# Fitting a minibinder to an iron-sulfur cluster assembly protein

How does a small helical protein grip a surface where oily side chains sit beside charges and exposed backbone? It has to cover the nonpolar parts without leaving polar groups stranded. That is the problem posed by this site on an iron-sulfur cluster assembly accessory protein from Nitrospirota.

Target sequence: MDATTTYPVVLTGNAIKEVKRIMSDNKIAGGGLRIGVTGGGCAGFTYTLNFDNEVRSDDQTYEVEGIKVIIDMKSALYLHGTTVDYTSGLTGGGFRFINPQAKGSCGCGSSFTA

Starting binder, 88 residues: DDYEEMRKYLSEEQLREFRRMMEEFKEELGGRIERFERFFLDAAEARRNGVSARKAFIVLRNILARVDISEEVRRAFLEKAREFIERL

Co-folded model of the target and the binder:
């Protein structure tokens, strides 16, 4: 029996820093980071990141270094085991989703095939 | 009714098993029962899209961890649900 709850999505330190920067720059207080999956996109499924104040009773929520993460029940089925990273550099920056179960992703890392 | 949509994914025998499982835990889950019925429909679809039974079960376990029920009921429900999800 597993006595611990496993976080469905892991944020890297770089992702956490960037989320906090965005929240600070846009004066987002008291809200959370909603991570989701929707159909459509170049690989069939699209990852989404939104800031959201609403939490439904069937959402999974947890806190990572002061960030409230919100994942709806359906999205959690697809997102479990996914790592969210952020990279920056001379060629640009962005959030990248690393999902070991996905068979393909677009170059930006925002879409995947399950 | 989510049961009608479940026919896309389940045999009649599996549907009977699902109904029996949800009825067995109806009182303990209370008003949350429809949410779990929706979860299993979403899980059946996800299994068709390549999501493993193990991942689907872990997601259910995480959701159920936030529900105010006894650990005995939680364990019993998860045991039945694991068997059901593995057959999806």
């Amino acid at each position: 029996m597993d006595a611990t709850t496993t976080y469905p999505v892991v944020l890297t330190g770089n992702a956490i820093k960037e989320v906090k920067r965005i929240m600070s720059d846009n004066k987002i207080a008291g809200g959370g980071l909603r991570i989701g999956v929707t159909g459509g996109g170049c690989a069939g499924f699209t990852y989404t990141l939104n800031f959201d104040n609403e939490v439904r009773s069937d959402d999974q929520t947890y806190e990572v270094e002061g960030i409230k993460v919100i994942i709806d029940m359906k999205s959690a089925l697809y997102l479990h085991g996914t790592t969210v990273d952020y990279t920056s550099g001379l060629t640009g920056g962005g959030f990248r989703f690393i999902n070991p179960q996905a068979k393909g992703s677009c170059g930006c890392g925002s879409s995947f095939t399950a | 009714d989510d049961y009608e949509e479940m026919r896309k994914y389940l045999s009649e025998e599996q549907l009977r098993e699902f109904r029996r499982m949800m009825e067995e835990f109806k009182e303990e889950l209370g008003g949350r029962i429809e949410r779990f019925e929706r979860f299993f429909l979403d899980a059946a679809e996800a299994r068709r899209n390549g999501v493993s039974a193990r991942k689907a079960f872990i997601v259910l376990r995480n959701i159920l961890a936030r529900v105010d029920i006894s650990e005995e009921v939680r364990r019993a429900f998860l045991e039945k649900a694991r068997e059901f999800i593995e057959r999806l």

Every structure here, and every gain, loss or tie, is computed rather than measured.

The binder meets the target mainly through its helices 3 and 4. Each round makes replacements in the baseline, the best binder so far, and they carry forward only if they improve on it.

## The polar edges

Round 1. Would Arg66 to Asn, in helix 4, help or hurt the predicted interaction?

Result: Neither, really. Arg66 hydrogen-bonds to target Thr61, backbone included, while the shorter Asn finds no lasting partner. That link appears dispensable.

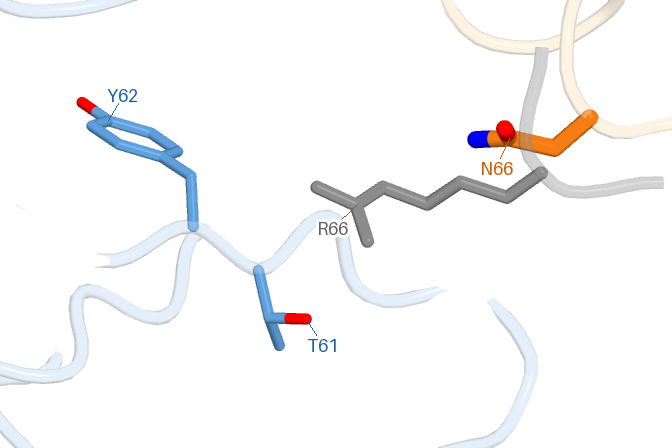
Arg66 to Asn near target Thr61 and Tyr62, with the old side chain gray, the new one orange and target residues blue. Only one of the repeated predictions is pictured each time, with dashes for its possible hydrogen bonds; only those that persist from model to model count as bonds in the text.

Round 2. Is combining Arg35 to Met, Gly50 to Lys and Arg61 to Pro neutral for modelled binding?

Result: No, it is detrimental. In helix 3, Met35 gives up arginine's contacts with target Ser57 and Asp58 and leans on target Met73. Positions 50 and 61 have no steady contact before or after, yet binder Ala46 leaves target Leu77, and binder Asn62 and Arg66 lose hydrogen bonds to the target backbone. Proline may distort helix 4, though it is not tested alone.

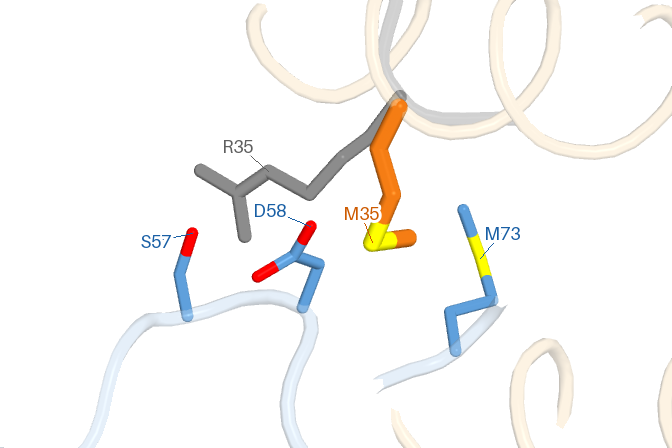
Arg35 to Met beside target Ser57, Asp58 and Met73.

Round 3. Should Arg35 to Met with Asn49 to Leu, both in helix 3, count as a predicted downgrade?

Result: No, essentially a lateral move. Met35 stays against target Asp58 without bonding to target Ser57. Leu49 trades a hydrogen bond to target Tyr78 for packing against that ring and target Phe45. Met35 is tolerated here, which points suspicion toward the other replacements of round 2.

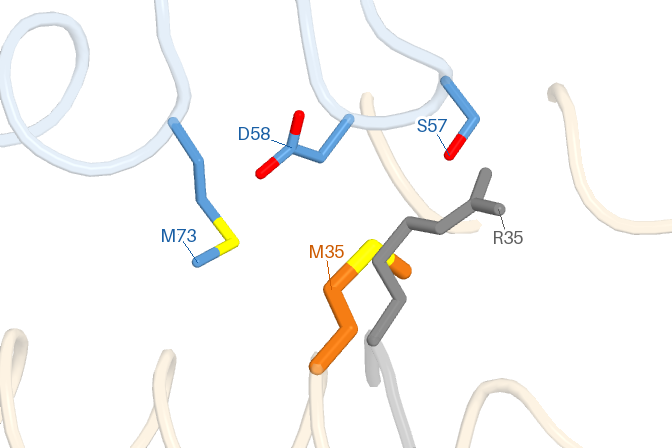
Arg35 to Met, shown with target Ser57, Asp58 and Met73.

Round 4. Are Glu45 to Lys and Asn62 to Thr together expected to increase affinity?

Result: No, a decrease is expected. The salt bridge from Glu45 in helix 3 to target Lys74 gives way to a like charge that only grazes target Tyr78. Thr62 loses contact with target Thr5 and Thr6 and just brushes target Gln60. Charge repulsion is plausible, but either replacement could be responsible.

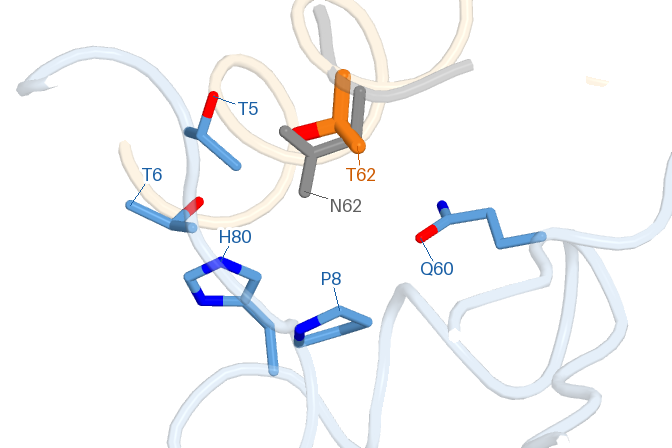
Asn62 to Thr near target Thr5, Thr6 and Gln60.

## Facing the target's helix

Round 5. Would Asp42 to His with Ala43 to Leu, in helix 3, help or hurt in the model?

Result: Help, and the pair becomes part of the baseline. His42 rests against target Lys74, as Asp did. Leu43 settles onto target Leu77, which alanine hardly reached. Better burial of nonpolar surface is a likely reason, although the credit belongs to the pair.

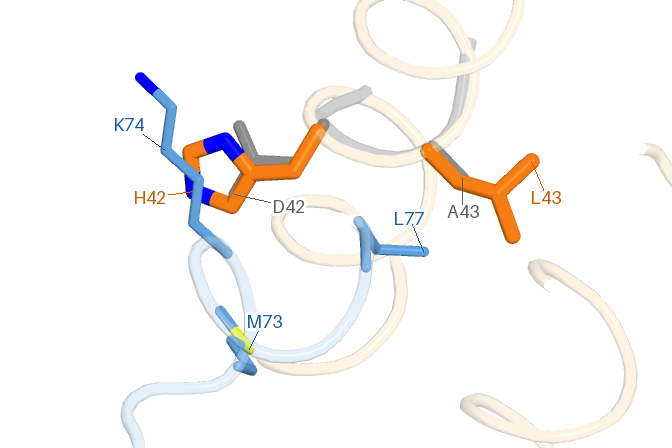
Asp42 to His and Ala43 to Leu beside target Met73, Lys74 and Leu77.

Round 6. Is Phe39 to Val, in helix 3, neutral as far as predicted binding goes?

Result: No, it is strongly detrimental. The phenyl ring spans target Met73 and Leu77, whereas valine reaches only Met73. Binder Ala46, Val59 and Ile63 also lose contacts, suggesting that the ring seats both helices.

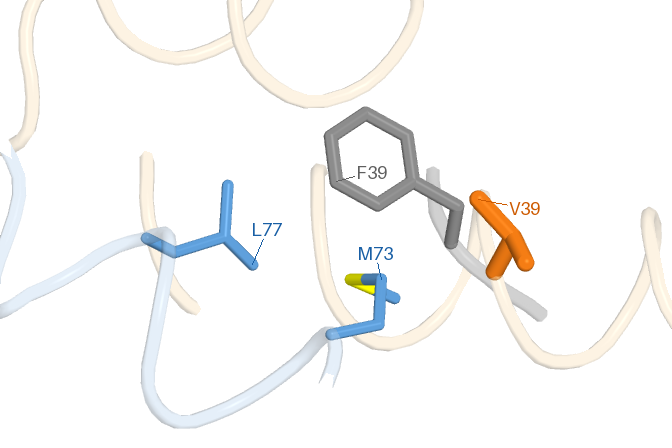
Phe39 to Val opposite target Met73 and Leu77.

Round 7. Is the variant with Glu45 to Ile, Val51 to Ile and Ile58 to Glu a computed downgrade?

Result: Yes, a large one. In this baseline, Glu45 lightly touches target Lys74 and Tyr78, Val51 in the connecting loop lies on target Tyr78, and Ile58 in helix 4 covers target His80. The variant has no reliably placed complex. Putting a charge into the packing at 58 may be costly, but the three cannot be separated here.

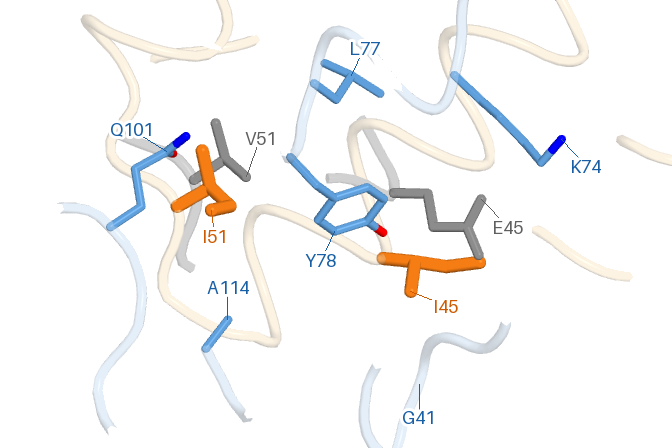
Val51 to Ile and Glu45 to Ile near target Lys74, Leu77 and Tyr78.

Round 8. Is Ala46 to Gln, in helix 3, expected to raise affinity?

Result: No, a large decrease is expected. Alanine's methyl group tucks against target Leu77 and Tyr78, and with glutamine the docking becomes uncertain. There is probably no room for a long polar side chain.

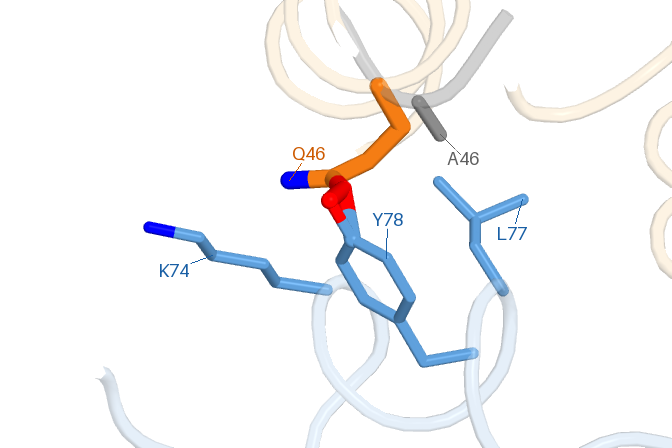
Ala46 to Gln beside target Lys74, Leu77 and Tyr78.

## Helix 4 and its neighbours

Round 9. Would Asn62 to Gln help or hurt the modelled interaction?

Result: Neither. The hydrogen bond to the backbone of target Thr6 gives way to glancing contacts with target Thr6, Tyr7, Pro8, Gln60 and His80. That bond seems unnecessary.

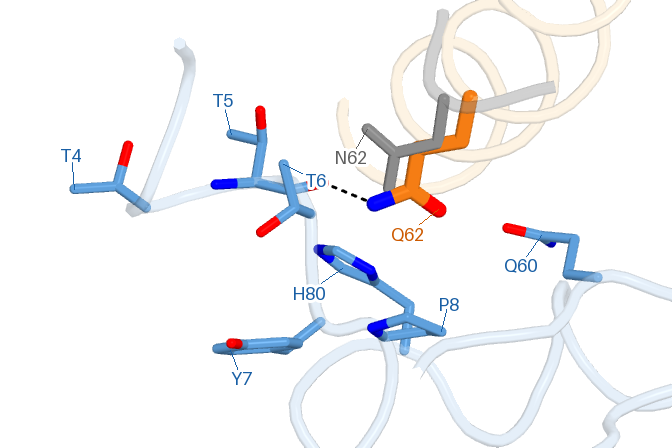
Asn62 to Gln among target Thr6, Tyr7, Pro8, Gln60 and His80.

Round 10. Is Asn49 to Ile with Val59 to Phe a neutral change in the prediction?

Result: No, it is very damaging. Asn49 bonds to target Tyr78, and Val59 nestles among target Ala76, Leu77 and His80. The variant cannot be placed with confidence. Since position 49 accepted leucine in round 3, crowding by Phe59 is the likelier cause.

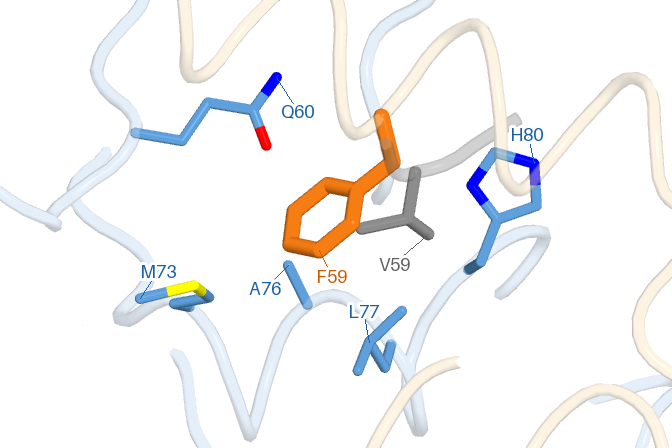
Val59 to Phe facing target Ala76, Leu77 and His80.

Round 11. Should Arg61 to Glu be considered a downgrade in predicted binding?

Result: No, it comes out about level. Neither side chain holds on to the target, which may be why reversing the charge matters so little.

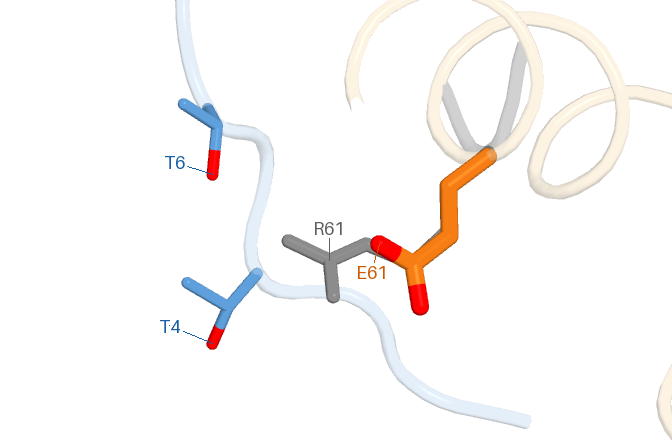
Arg61 to Glu near target Thr4 and Thr6.

Round 12. Are Leu43 to Met, Ala46 to Ile and Lys55 to Phe expected to increase affinity?

Result: No, a steep drop is expected. Leu43 and Ala46 cover target Leu77, while Lys55 bonds to the backbone of target Tyr78 and His80 and lies along target Gln101. No dependable arrangement emerges for the variant. Extra bulk at 46 would echo round 8, though that remains an inference.

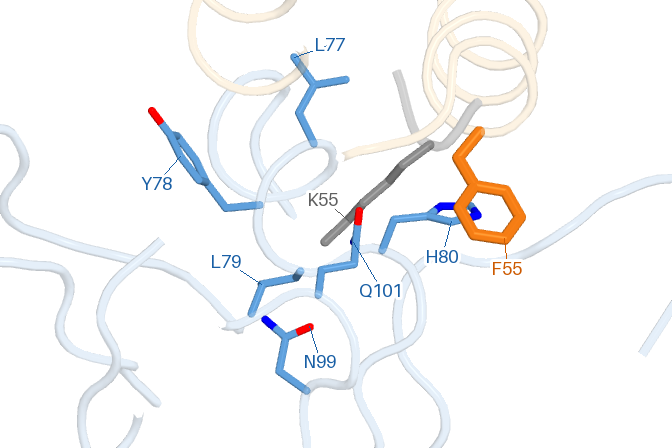
Lys55 to Phe near target Tyr78, His80 and Gln101.

Round 13. Would Phe39 to Val with Arg66 to Leu help or hurt, by the model's estimate?

Result: Hurt, badly. Phe39's packing on target Met73 and Leu77 and Arg66's bond to target Thr61 are both at stake, and the binding mode becomes unclear. Val39 was very costly alone, so it may explain this too.

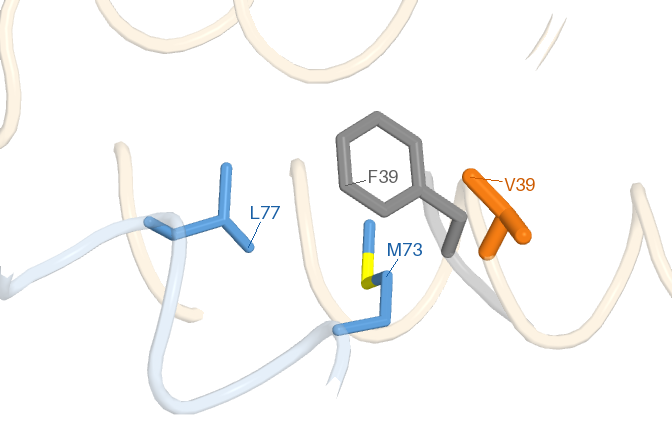
Phe39 to Val, shown with target Met73 and Leu77.

Round 14. Is Ile63 to Arg neutral for computed binding?

Result: No, it is beneficial, and Arg63 joins the baseline. Isoleucine packs against target Gln60 and Met73. Arginine keeps the Met73 contact and adds a hydrogen bond to the backbone of target Asp58. Its hydrocarbon stem and polar tip seem to suit this boundary between oily and polar surface.

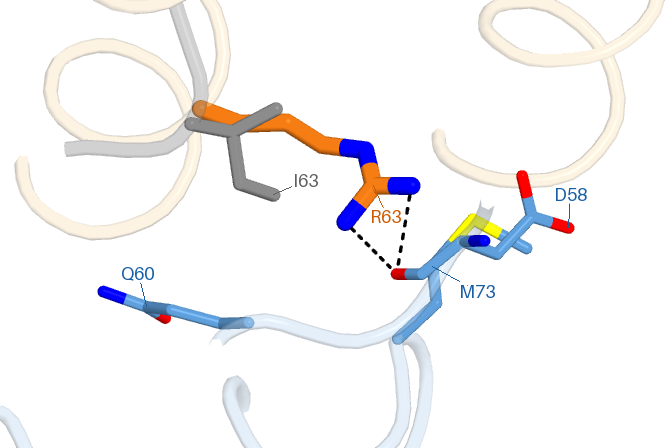
Ile63 to Arg beside target Asp58, Gln60 and Met73.

## The outer positions and the rim

Round 15. Is Glu72 to Lys, in helix 5, a predicted step down?

Result: No, a step sideways. Position 72 lies away from the target with either charge. Binder Arg35 loses its bond to target Ser57, at no evident cost.

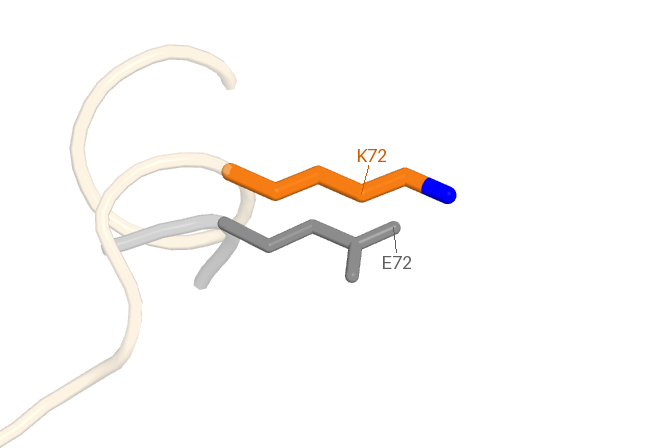
Glu72 to Lys, with no target residue close enough to draw.

Round 16. Are Ile33 to Leu, in helix 3, and Glu83 to Ala, in helix 5, expected to raise affinity?

Result: No, little change is expected. Neither position engages the target before or after.

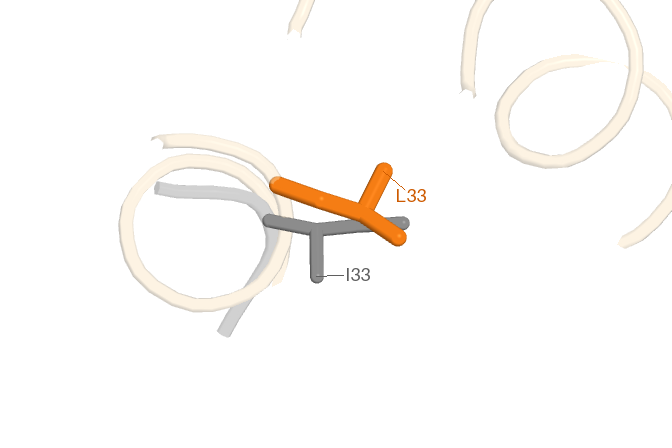
Ile33 to Leu, with no target residue nearby.

Round 17. Would Asp1 to Ser, Glu4 to Arg and Asn62 to Tyr help or hurt the predicted interaction?

Result: Help, and all three are kept. Asn62 only skims the target in this baseline, whereas the tyrosine ring lies against target Pro8 and Gln60. Binder Arg38 also leaves target Met73 and forms a salt bridge with target Asp58. Tyr62 is the natural explanation, since positions 1 and 4 make no steady contact, but their shift in charge could contribute.

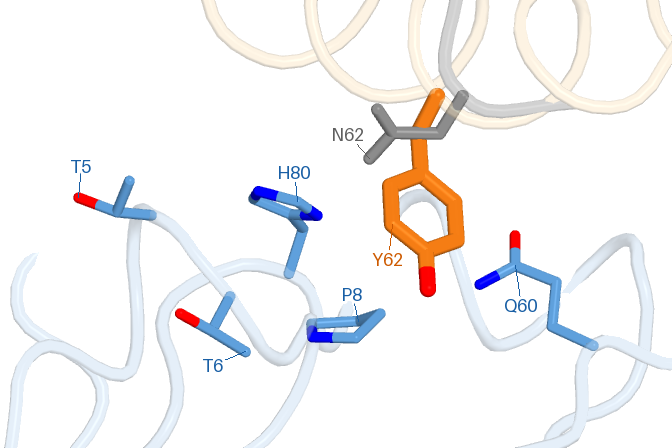
Asn62 to Tyr near target Thr6, Pro8, Gln60 and His80.

Round 18. Is Lys55 to Val, in helix 4, neutral in the model?

Result: Yes, neutral. Valine gives up the backbone hydrogen bonds and the contact with target Tyr78, but still rests on target His80 and Gln101. Packing apparently suffices here.

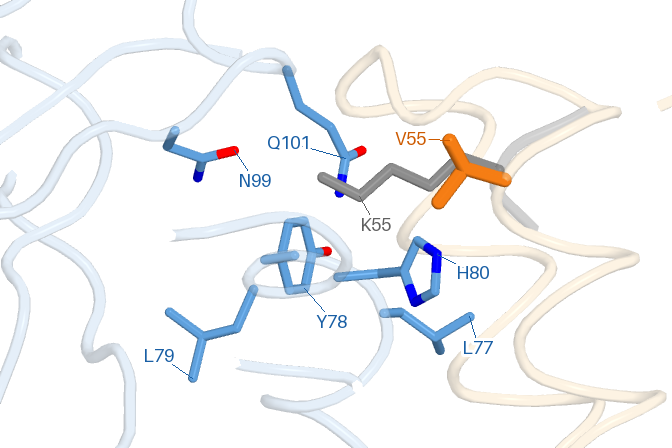
Lys55 to Val beside target Tyr78, His80 and Gln101.

Round 19. Should Val51 to Ile, in the loop, be considered a computed downgrade?

Result: No, essentially a tie. Both side chains lie on target Tyr78. This suggests that the loss in round 7 came from position 45 or 58, although the baseline has since changed.

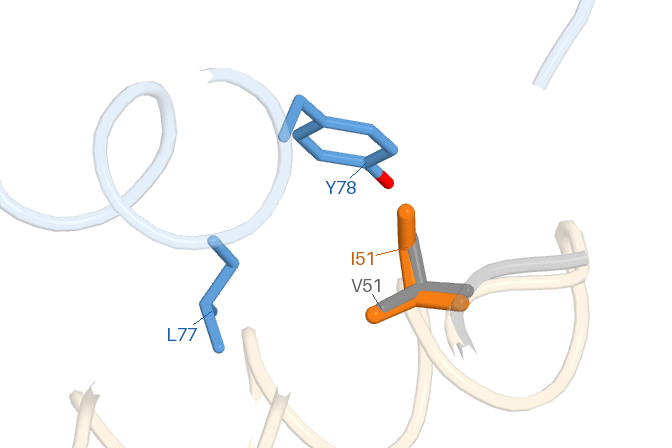
Val51 to Ile beside target Leu77 and Tyr78.

## What this target wants

The best design is the baseline from round 17, carrying Ser1, Arg4, His42, Leu43, Tyr62 and Arg63. It is predicted to bind far better than the start, with a confidently modelled interface.

Final binder: SDYREMRKYLSEEQLREFRRMMEEFKEELGGRIERFERFFLHLAEARRNGVSARKAFIVLRYRLARVDISEEVRRAFLEKAREFIERL

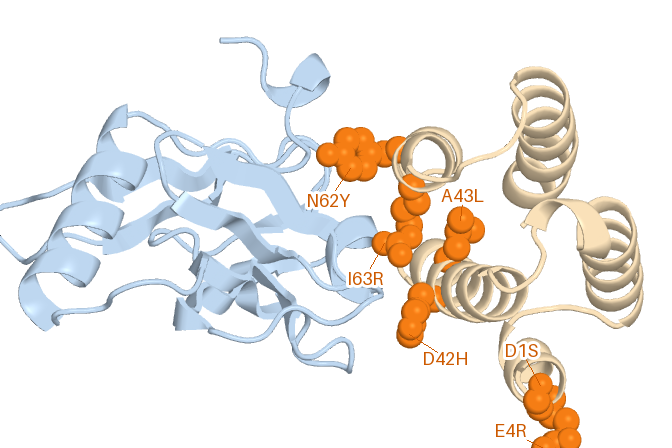
The final complex, with the target pale blue, the binder pale orange and side chains that differ from the start as orange spheres.

The predictions favor a closely fitted nonpolar core over target Met73, Leu77, Tyr78 and His80. On the binder, that means a large ring at 39 and a very small side chain at 46, supported by Leu43 (gained together with His42), Ile58 and a compact Val59.

At the rim, they favor Arg63, which both packs and reaches the backbone of target Asp58, and probably an aromatic ring at 62 against target Pro8. The final model also pairs binder Arg35 and Arg38 with target Asp58, and binder Glu45 with target Lys74. Binder positions 49, 51, 55 and 66 accept some variation, and the hydrogen bonds at 49, 55 and 66 appear optional.

The clearest things to avoid are shrinking Phe39 and enlarging Ala46. With less certainty, because they were tried only in combinations, the predictions also disfavor bulk at 59, a charge at 58, a positive charge at 45 and proline within helix 4.